# Substitutions in an antibody Fv against a Desertihabitans RNA methyltransferase

A tryptophan, flanked in its loop by glycine and proline, is the most distinctive residue of the site that this antibody Fv covers on an RNA methyltransferase from Desertihabitans. The preceding helix presents tyrosine, glutamine and glutamate, with more prolines and charged residues nearby. Every structure and outcome described here is computed rather than measured.

Target sequence: MEELEDRVRATLAGHEDVREVRMFGYRCFMVGEKLRVGVGGAGGLLVRTGPERYQEALGWPGARPALMKDRPMPGWVDVDAATLGTVEALRRWVGLSLEQ

Starting design: VH: DVQLQESGPSLVKPSQTLSLTCSVTGDSISKGGWSWIRKFPGNRLEYMGFVYKDDFQRYNPSLKSRISITRDTSKNQYYLDLNSVTTEDTATYYCANSNLTYWGQGTLVTVSA VL: DIVLTQSPATLSVTPGNSVSLSCRASQSVIGLLHWYQQKSHESPRLLIKYTDQLLSGIPSRFSGSGSGTDFTLSINSVETEDFGMYFCQQAMQFPPTFGGGTKLEIK

Predicted starting complex, target first:
Amino acid sequence: MEELEDRVRATLAGHEDVREVRMFGYRCFMVGEKLRVGVGGAGGLLVRTGPERYQEALGWPGARPALMKDRPMPGWVDVDAATLGTVEALRRWVGLSLEQ
Amino acid sequence: DVQLQESGPSLVKPSQTLSLTCSVTGDSISKGGWSWIRKFPGNRLEYMGFVYKDDFQRYNPSLKSRISITRDTSKNQYYLDLNSVTTEDTATYYCANSNLTYWGQGTLVTVSA
Amino acid sequence: DIVLTQSPATLSVTPGNSVSLSCRASQSVIGLLHWYQQKSHESPRLLIKYTDQLLSGIPSRFSGSGSGTDFTLSINSVETEDFGMYFCQQAMQFPPTFGGGTKLEIK
Repeated sequence: MEELEDRVRATLAGHEDVREVRMFGYRCFMVGEKLRVGVGGAGGLLVRTGPERYQEALGWPGARPALMKDRPMPGWVDVDAATLGTVEALRRWVGLSLEQ
Repeated sequence: DVQLQESGPSLVKPSQTLSLTCSVTGDSISKGGWSWIRKFPGNRLEYMGFVYKDDFQRYNPSLKSRISITRDTSKNQYYLDLNSVTTEDTATYYCANSNLTYWGQGTLVTVSA
Repeated sequence: DIVLTQSPATLSVTPGNSVSLSCRASQSVIGLLHWYQQKSHESPRLLIKYTDQLLSGIPSRFSGSGSGTDFTLSINSVETEDFGMYFCQQAMQFPPTFGGGTKLEIK
């Protein structure tokens, strides 16, 4: 979704090493040569948690395991767009992806 | 290494507030989330909730509005307050990091008249 | 909440023999299932995460398997230090929930 893409872009504005790439139907935001978050066509947010924060992140509102072929990808969560309506919620998810 | 240590009263009367402290060494609590878990007599474990930065917390719905988890980064401590306790709140209380890999030793709290 | 049912409640075994502990979930947890050991007067210790990933420092005689709703912790050639309680825990939904435990004791 274009609005969420702009909001993610604004949230990352303080970082100099941000690159955007379209992959697998996502607008992907790369920081420090790592994919941190991706905006999907359905408007949800794919978030890199890494292995150490994955279980914590699954406890956050709107989080579901990110799946590949119906199998979980530990270290990645999908976040429902409905839970991303506030600046605080989005900043929290993006911030988590950067705490690697 | 990260170490967690619970402290607080071992006996609390019904209707009072149970208050516990978790002291953390070896890492800063300003990073990541921090949890409380309790174990009842009979070996049933219950995840109680977590606290994260910016007053972000999430609690087990079973505890409703009775629970509060807060932190003080200057002391590297976080806290559990459980209001209006009954004898059914008698348990061993553990603090733990968010991925449940580091646990405190546990502290038994008995709720009794 | 996802209910985890562990069986048996108590398992008596002679050291040197192998055992399997069962954990069943009330709905699929798609492999987001962890195993803990708790010995008397100690805190829980994470043994296995995500069904089958053994934590560093855990003896290789421990292994995990399963998928969906049915999970197994296996201990090949039980040693005396293995006696204690074993809990499974799901990480699929908040709140995380634990099974009721299996007590592993000397026969």

Numbering is sequential along each chain and follows no antibody scheme. Binder residues are labelled heavy or light, and unlabelled residues belong to the target. Each step is compared with the current lead, which is initially the starting design.

## Step 1: heavy R58F

Heavy R58F, in CDR-H2, comes out far behind in the prediction. The arginine hydrogen-bonds to the backbone of G59 and lies against G59 and P61. Phenylalanine cannot donate that bond, which may explain the loss, although the variant yields no reliable structure to inspect.

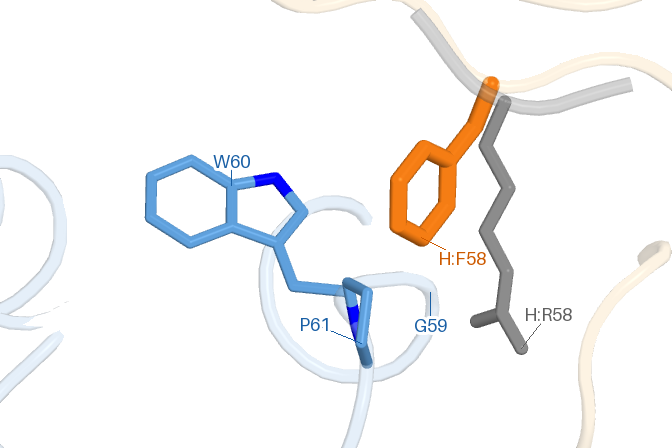
Heavy R58F is shown with the old side chain in gray, the new one in orange, and target G59, W60 and P61 in blue. Dashes in these pictures mark polar contacts in a single prediction; the description keeps to bonds found in a majority of the models.

## Step 2: heavy F50Y

With heavy F50Y, also in CDR-H2, the prediction is about level, and the lead is unchanged. Both rings rest against W60. Tyrosine also touches G59 and hydrogen-bonds to its backbone, a gain perhaps offset by the cost of removing water from the hydroxyl.

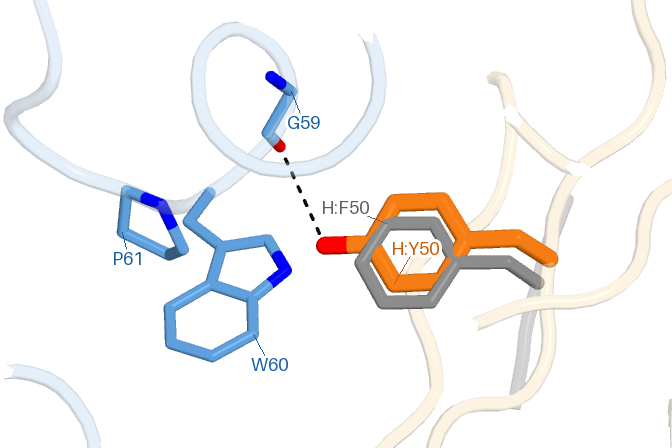
Heavy F50Y is shown with target G59, W60 and P61.

## Step 3: heavy N99M

The prediction puts heavy N99M, in CDR-H3, behind the current lead. Asparagine hydrogen-bonds to the side chain and backbone of E52, whereas methionine only leans against it. A long nonpolar side chain is probably a poor partner for this charged loop residue.

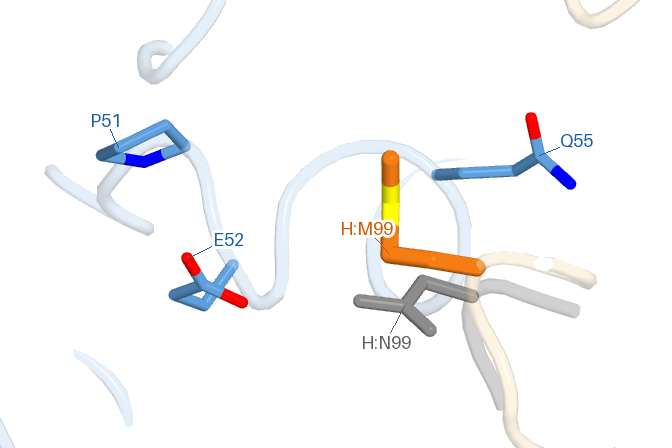
Heavy N99M appears beside target P51, E52 and Q55.

## Step 4: heavy F56D

Heavy F56D falls far behind. The CDR-H2 phenylalanine covers W60, P61 and R92, and the aspartate variant cannot be placed with confidence. Although aspartate could in principle pair with R92, the tryptophan and proline likely call for a broad nonpolar face.

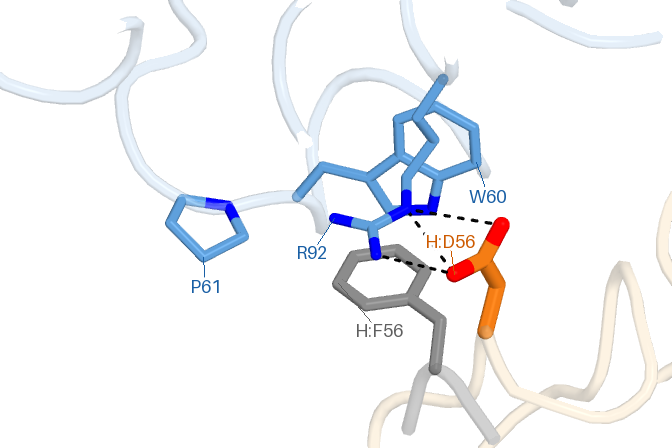
Heavy F56D is drawn with target W60, P61 and R92.

## Step 5: heavy N99D

Heavy N99D comes out behind in the prediction. The hydrogen bonds to E52 give way to one from the binder's backbone to Q55. Aspartate resembles asparagine in shape, but its side chain lacks a donor and its charge may be repelled by E52.

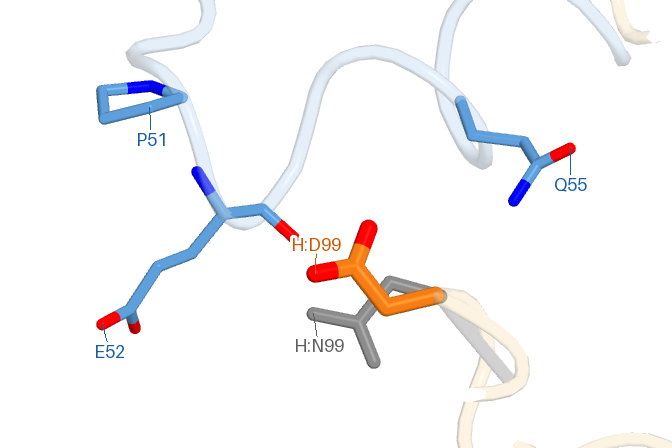
Target P51, E52 and Q55 accompany heavy N99D.

## Step 6: heavy L100N

The CDR-H3 substitution heavy L100N ends up behind the current lead. Either residue only grazes Q55, so target contacts do not explain the result. The leucine may instead support the loop or the pairing of the heavy and light chains.

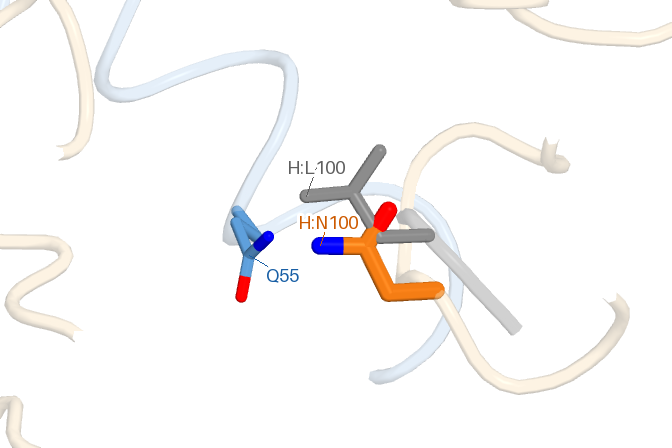
Heavy L100N is shown near target Q55.

## Step 7: light Y50L

Light Y50L, in CDR-L2, also lands behind. The tyrosine sits against Y54, while leucine contacts P74 instead. A smaller aliphatic group on proline apparently does not make up for the contact between aromatic rings.

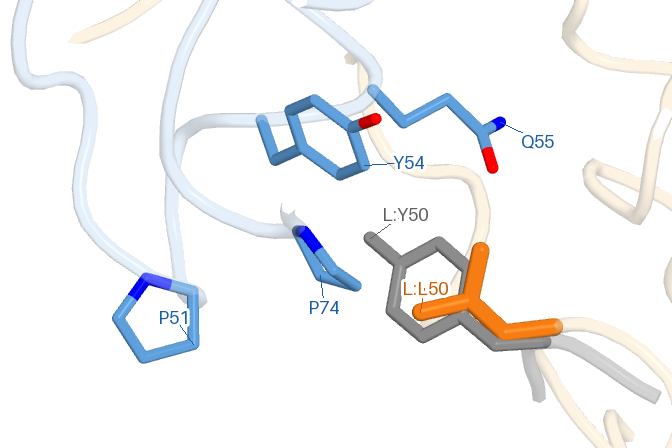
Light Y50L appears with target P51, Y54, Q55 and P74.

## Step 8: heavy N99G

Heavy N99G runs about even with the current lead and is not kept. The bonds to E52 disappear, but the glycine backbone and light Q89 both gain hydrogen bonds to Q55. The E52 bonds thus seem replaceable, suggesting that methionine and aspartate carry costs of their own.

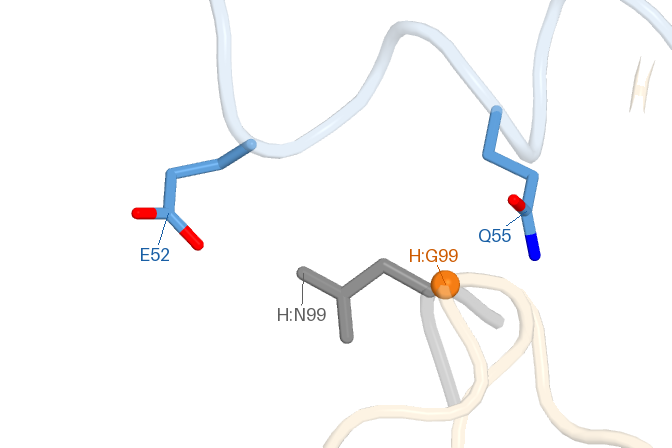
Heavy N99G is drawn beside target E52 and Q55.

## Step 9: heavy S98D

Heavy S98D, in CDR-H3, comes out far behind in the prediction. Serine touches E56 and hydrogen-bonds to it. Aspartate stays in contact but brings a negative charge close to the glutamate, making repulsion the likely cause. Nearby, Q55 gains contact with heavy N99 and loses it with light A91.

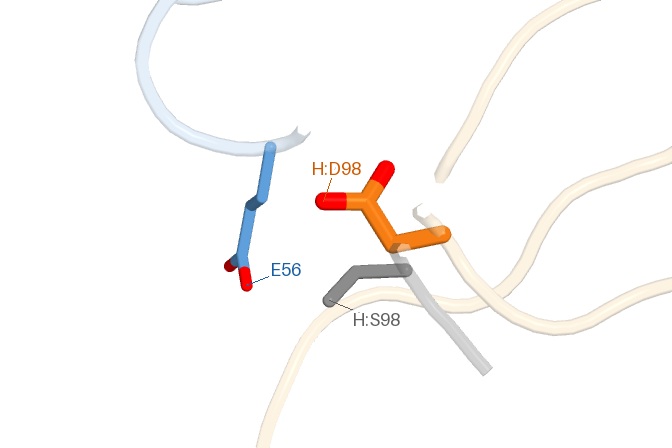
Heavy S98D is shown with target E56.

## Step 10: heavy F50I

The prediction places heavy F50I behind. Isoleucine loses the ring's contact with W60 and finds no stable replacement. The bonds from heavy G33 to E56 and from heavy Y52 and heavy K53 to E99 also vanish.

A new salt bridge from heavy D55 to R92 and a hydrogen bond from light Y50 to Q55 do not compensate. Since tyrosine is tolerated here, an aromatic ring probably helps seat the heavy chain.

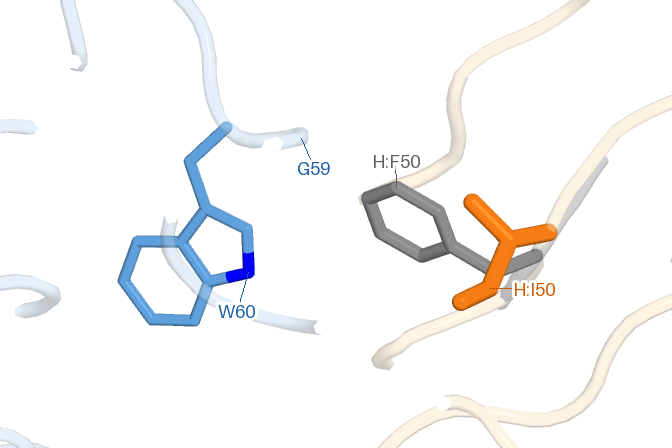
Heavy F50I appears beside target G59 and W60.

## Step 11: heavy S98A

Heavy S98A comes out ahead in the prediction and becomes the current lead. Alanine gives up the hydrogen bond to E56 but remains against it, and heavy N99 gains a bond to the E56 backbone. The hydroxyl may have contributed little, and removing it may let the loop settle more favorably on the helix.

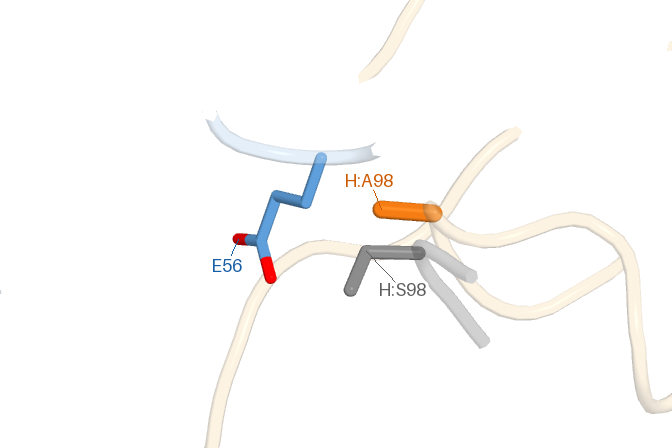
Heavy S98A is drawn with target E56.

## Step 12: heavy A98I

Against the new lead, heavy A98I drops far behind. Alanine fits against E56, whereas the isoleucine variant has no dependable modelled arrangement. Crowding by the larger, branched side chain is a plausible cause.

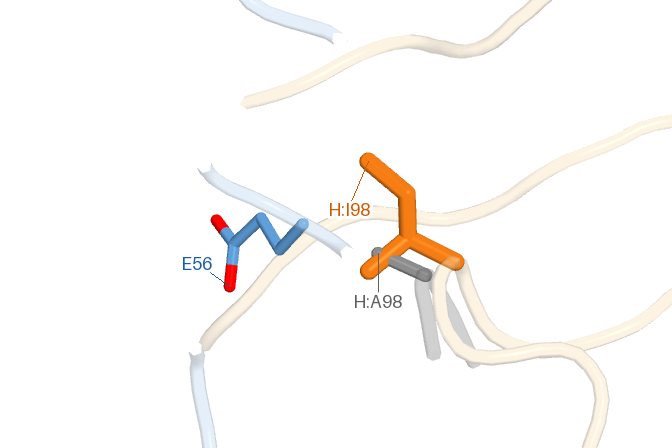
Heavy A98I is shown beside target E56.

## Step 13: heavy L100S

Heavy L100S finishes far behind the current lead. Serine, like leucine, scarcely reaches Q55. Heavy F50 gains contact with G59, but heavy N99 loses its bond to the E56 backbone. With both polar replacements behind, the leucine's nonpolar bulk may be holding CDR-H3 in position.

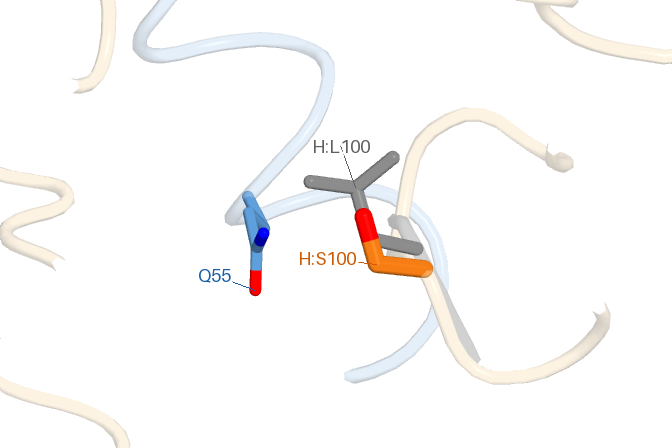
Heavy L100S appears near target Q55.

## Step 14: light A91G

Light A91G, in CDR-L3, moves ahead in the prediction and is carried forward. Alanine merely touches Q55, while glycine hydrogen-bonds to it through the binder's backbone. Light H34 and light Y50 also close against Q55, so the benefit probably comes from engaging this glutamine more fully.

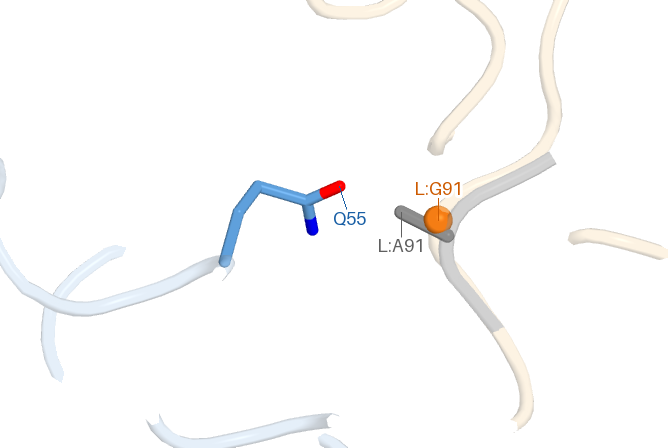
Light A91G is shown with target Q55.

## Step 15: heavy G32R

Heavy G32R, in CDR-H1, comes out ahead and joins the current lead. Glycine only brushes R53 and E56, whereas arginine lies against R53. The heavy K31 backbone gains a hydrogen bond to R53 and heavy N99 comes to rest on Q55, while light M92 leaves P65. Arginines can lie together despite their like charges, and the added contact may outweigh any repulsion.

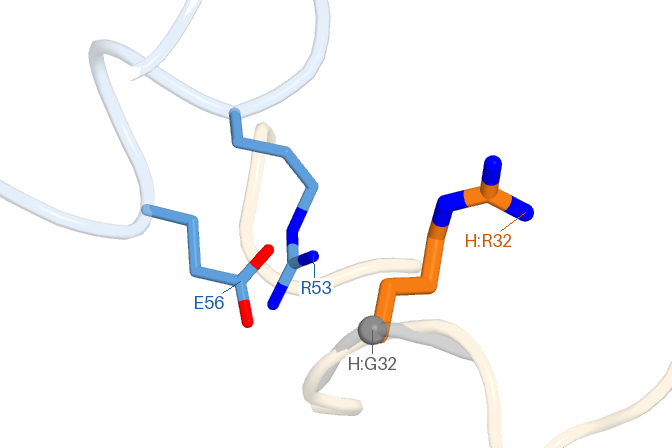
Heavy G32R is drawn with target R53 and E56.

## Step 16: heavy A98I

Repeated on the updated lead, heavy A98I comes out behind. Isoleucine touches E56 as alanine does, but the surroundings shift. Heavy R32 gains a salt bridge to E56 and a bond to the E52 backbone, and light M92 returns to P65.

Hydrogen bonds are lost from heavy K31 to R53, heavy Y52 to E99 and heavy N99 to the Q55 backbone. The extra bulk appears to fit only at its neighbors' expense.

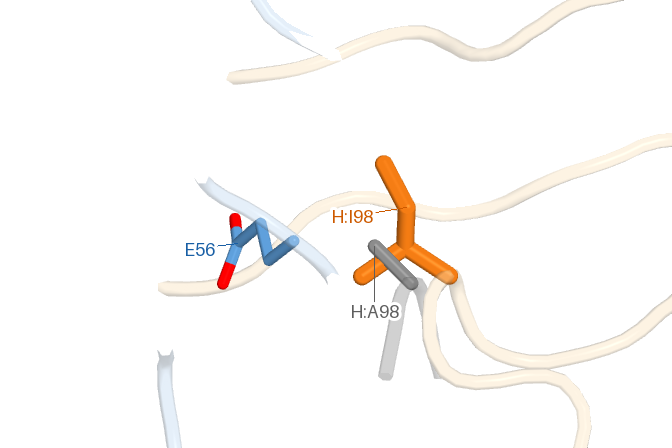
Target E56 is shown with heavy A98I.

## Step 17: light L32I

Light L32I, in CDR-L1, is roughly level in the prediction, so leucine stays. Both isomers cover P65 and P72, and isoleucine adds L58. Light M92 regains P65, but light Y50 loses P74 and heavy N99 loses its bond to the Q55 backbone. These changes seem to cancel.

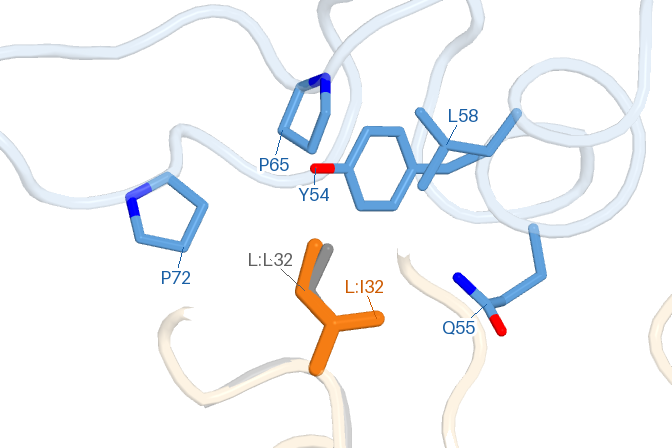
Light L32I appears with target Y54, Q55, L58, P65 and P72.

## Step 18: light G91F

Light G91F roughly ties with the current lead and is not adopted. Phenylalanine trades the backbone bond to Q55 for contact with Y54, Q55 and L58, and light H34 and light Y50 no longer press against Q55. Heavy Y52 reaches R92, while heavy N99 touches R53 and bonds to the Y54 backbone. The ring apparently offers a comparable way to engage the helix, so small size alone is not what this position needs.

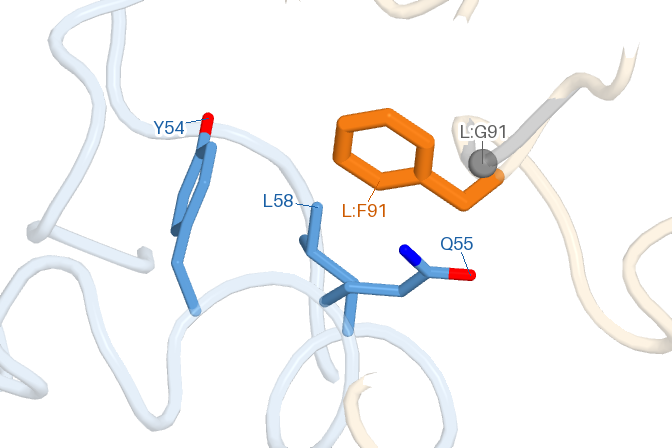
Light G91F is drawn with target Y54, Q55 and L58.

## Heavy G32R, heavy S98A and light A91G together

The best design is the lead from step 15, carrying heavy G32R, heavy S98A and light A91G. It comes out far ahead of the starting design in the prediction, and its interface is modelled with confidence.

Final design: VH: DVQLQESGPSLVKPSQTLSLTCSVTGDSISKRGWSWIRKFPGNRLEYMGFVYKDDFQRYNPSLKSRISITRDTSKNQYYLDLNSVTTEDTATYYCANANLTYWGQGTLVTVSA VL: DIVLTQSPATLSVTPGNSVSLSCRASQSVIGLLHWYQQKSHESPRLLIKYTDQLLSGIPSRFSGSGSGTDFTLSINSVETEDFGMYFCQQGMQFPPTFGGGTKLEIK

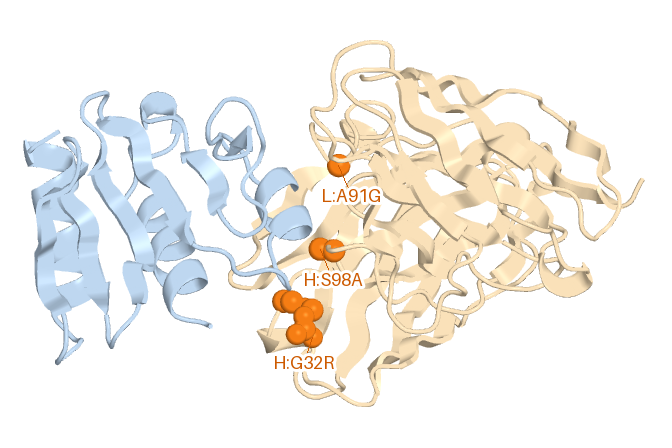
The final complex is shown with the target in pale blue, the binder in pale orange and the side chains that differ from the start as orange spheres.

## What the target wants from a binder

Around W60, the predictions favor aromatic side chains: phenylalanine or tyrosine at heavy 50 and phenylalanine at heavy 56, alongside an arginine at heavy 58 that bonds to the G59 backbone. Heavy Y52 and heavy K53 tie this region to E99, although neither is varied here.

Along R53 to E56, they favor a close fit with backbone hydrogen bonds, using alanine at heavy 98, asparagine or glycine at heavy 99, and arginine at heavy 32. Leucine is preferred at heavy 100 despite its minimal target contact. On the light chain, tyrosine at 50 suits Y54, glycine or phenylalanine at 91 suits Q55, and leucine or isoleucine at 32 suits P65 and P72.

The predictions disfavor aspartate at heavy 56, 98 and 99, isoleucine at heavy 98, methionine at heavy 99, phenylalanine at heavy 58 and small polar residues at heavy 100. They also argue against exchanging the ring at heavy 50 or light 50 for an aliphatic side chain.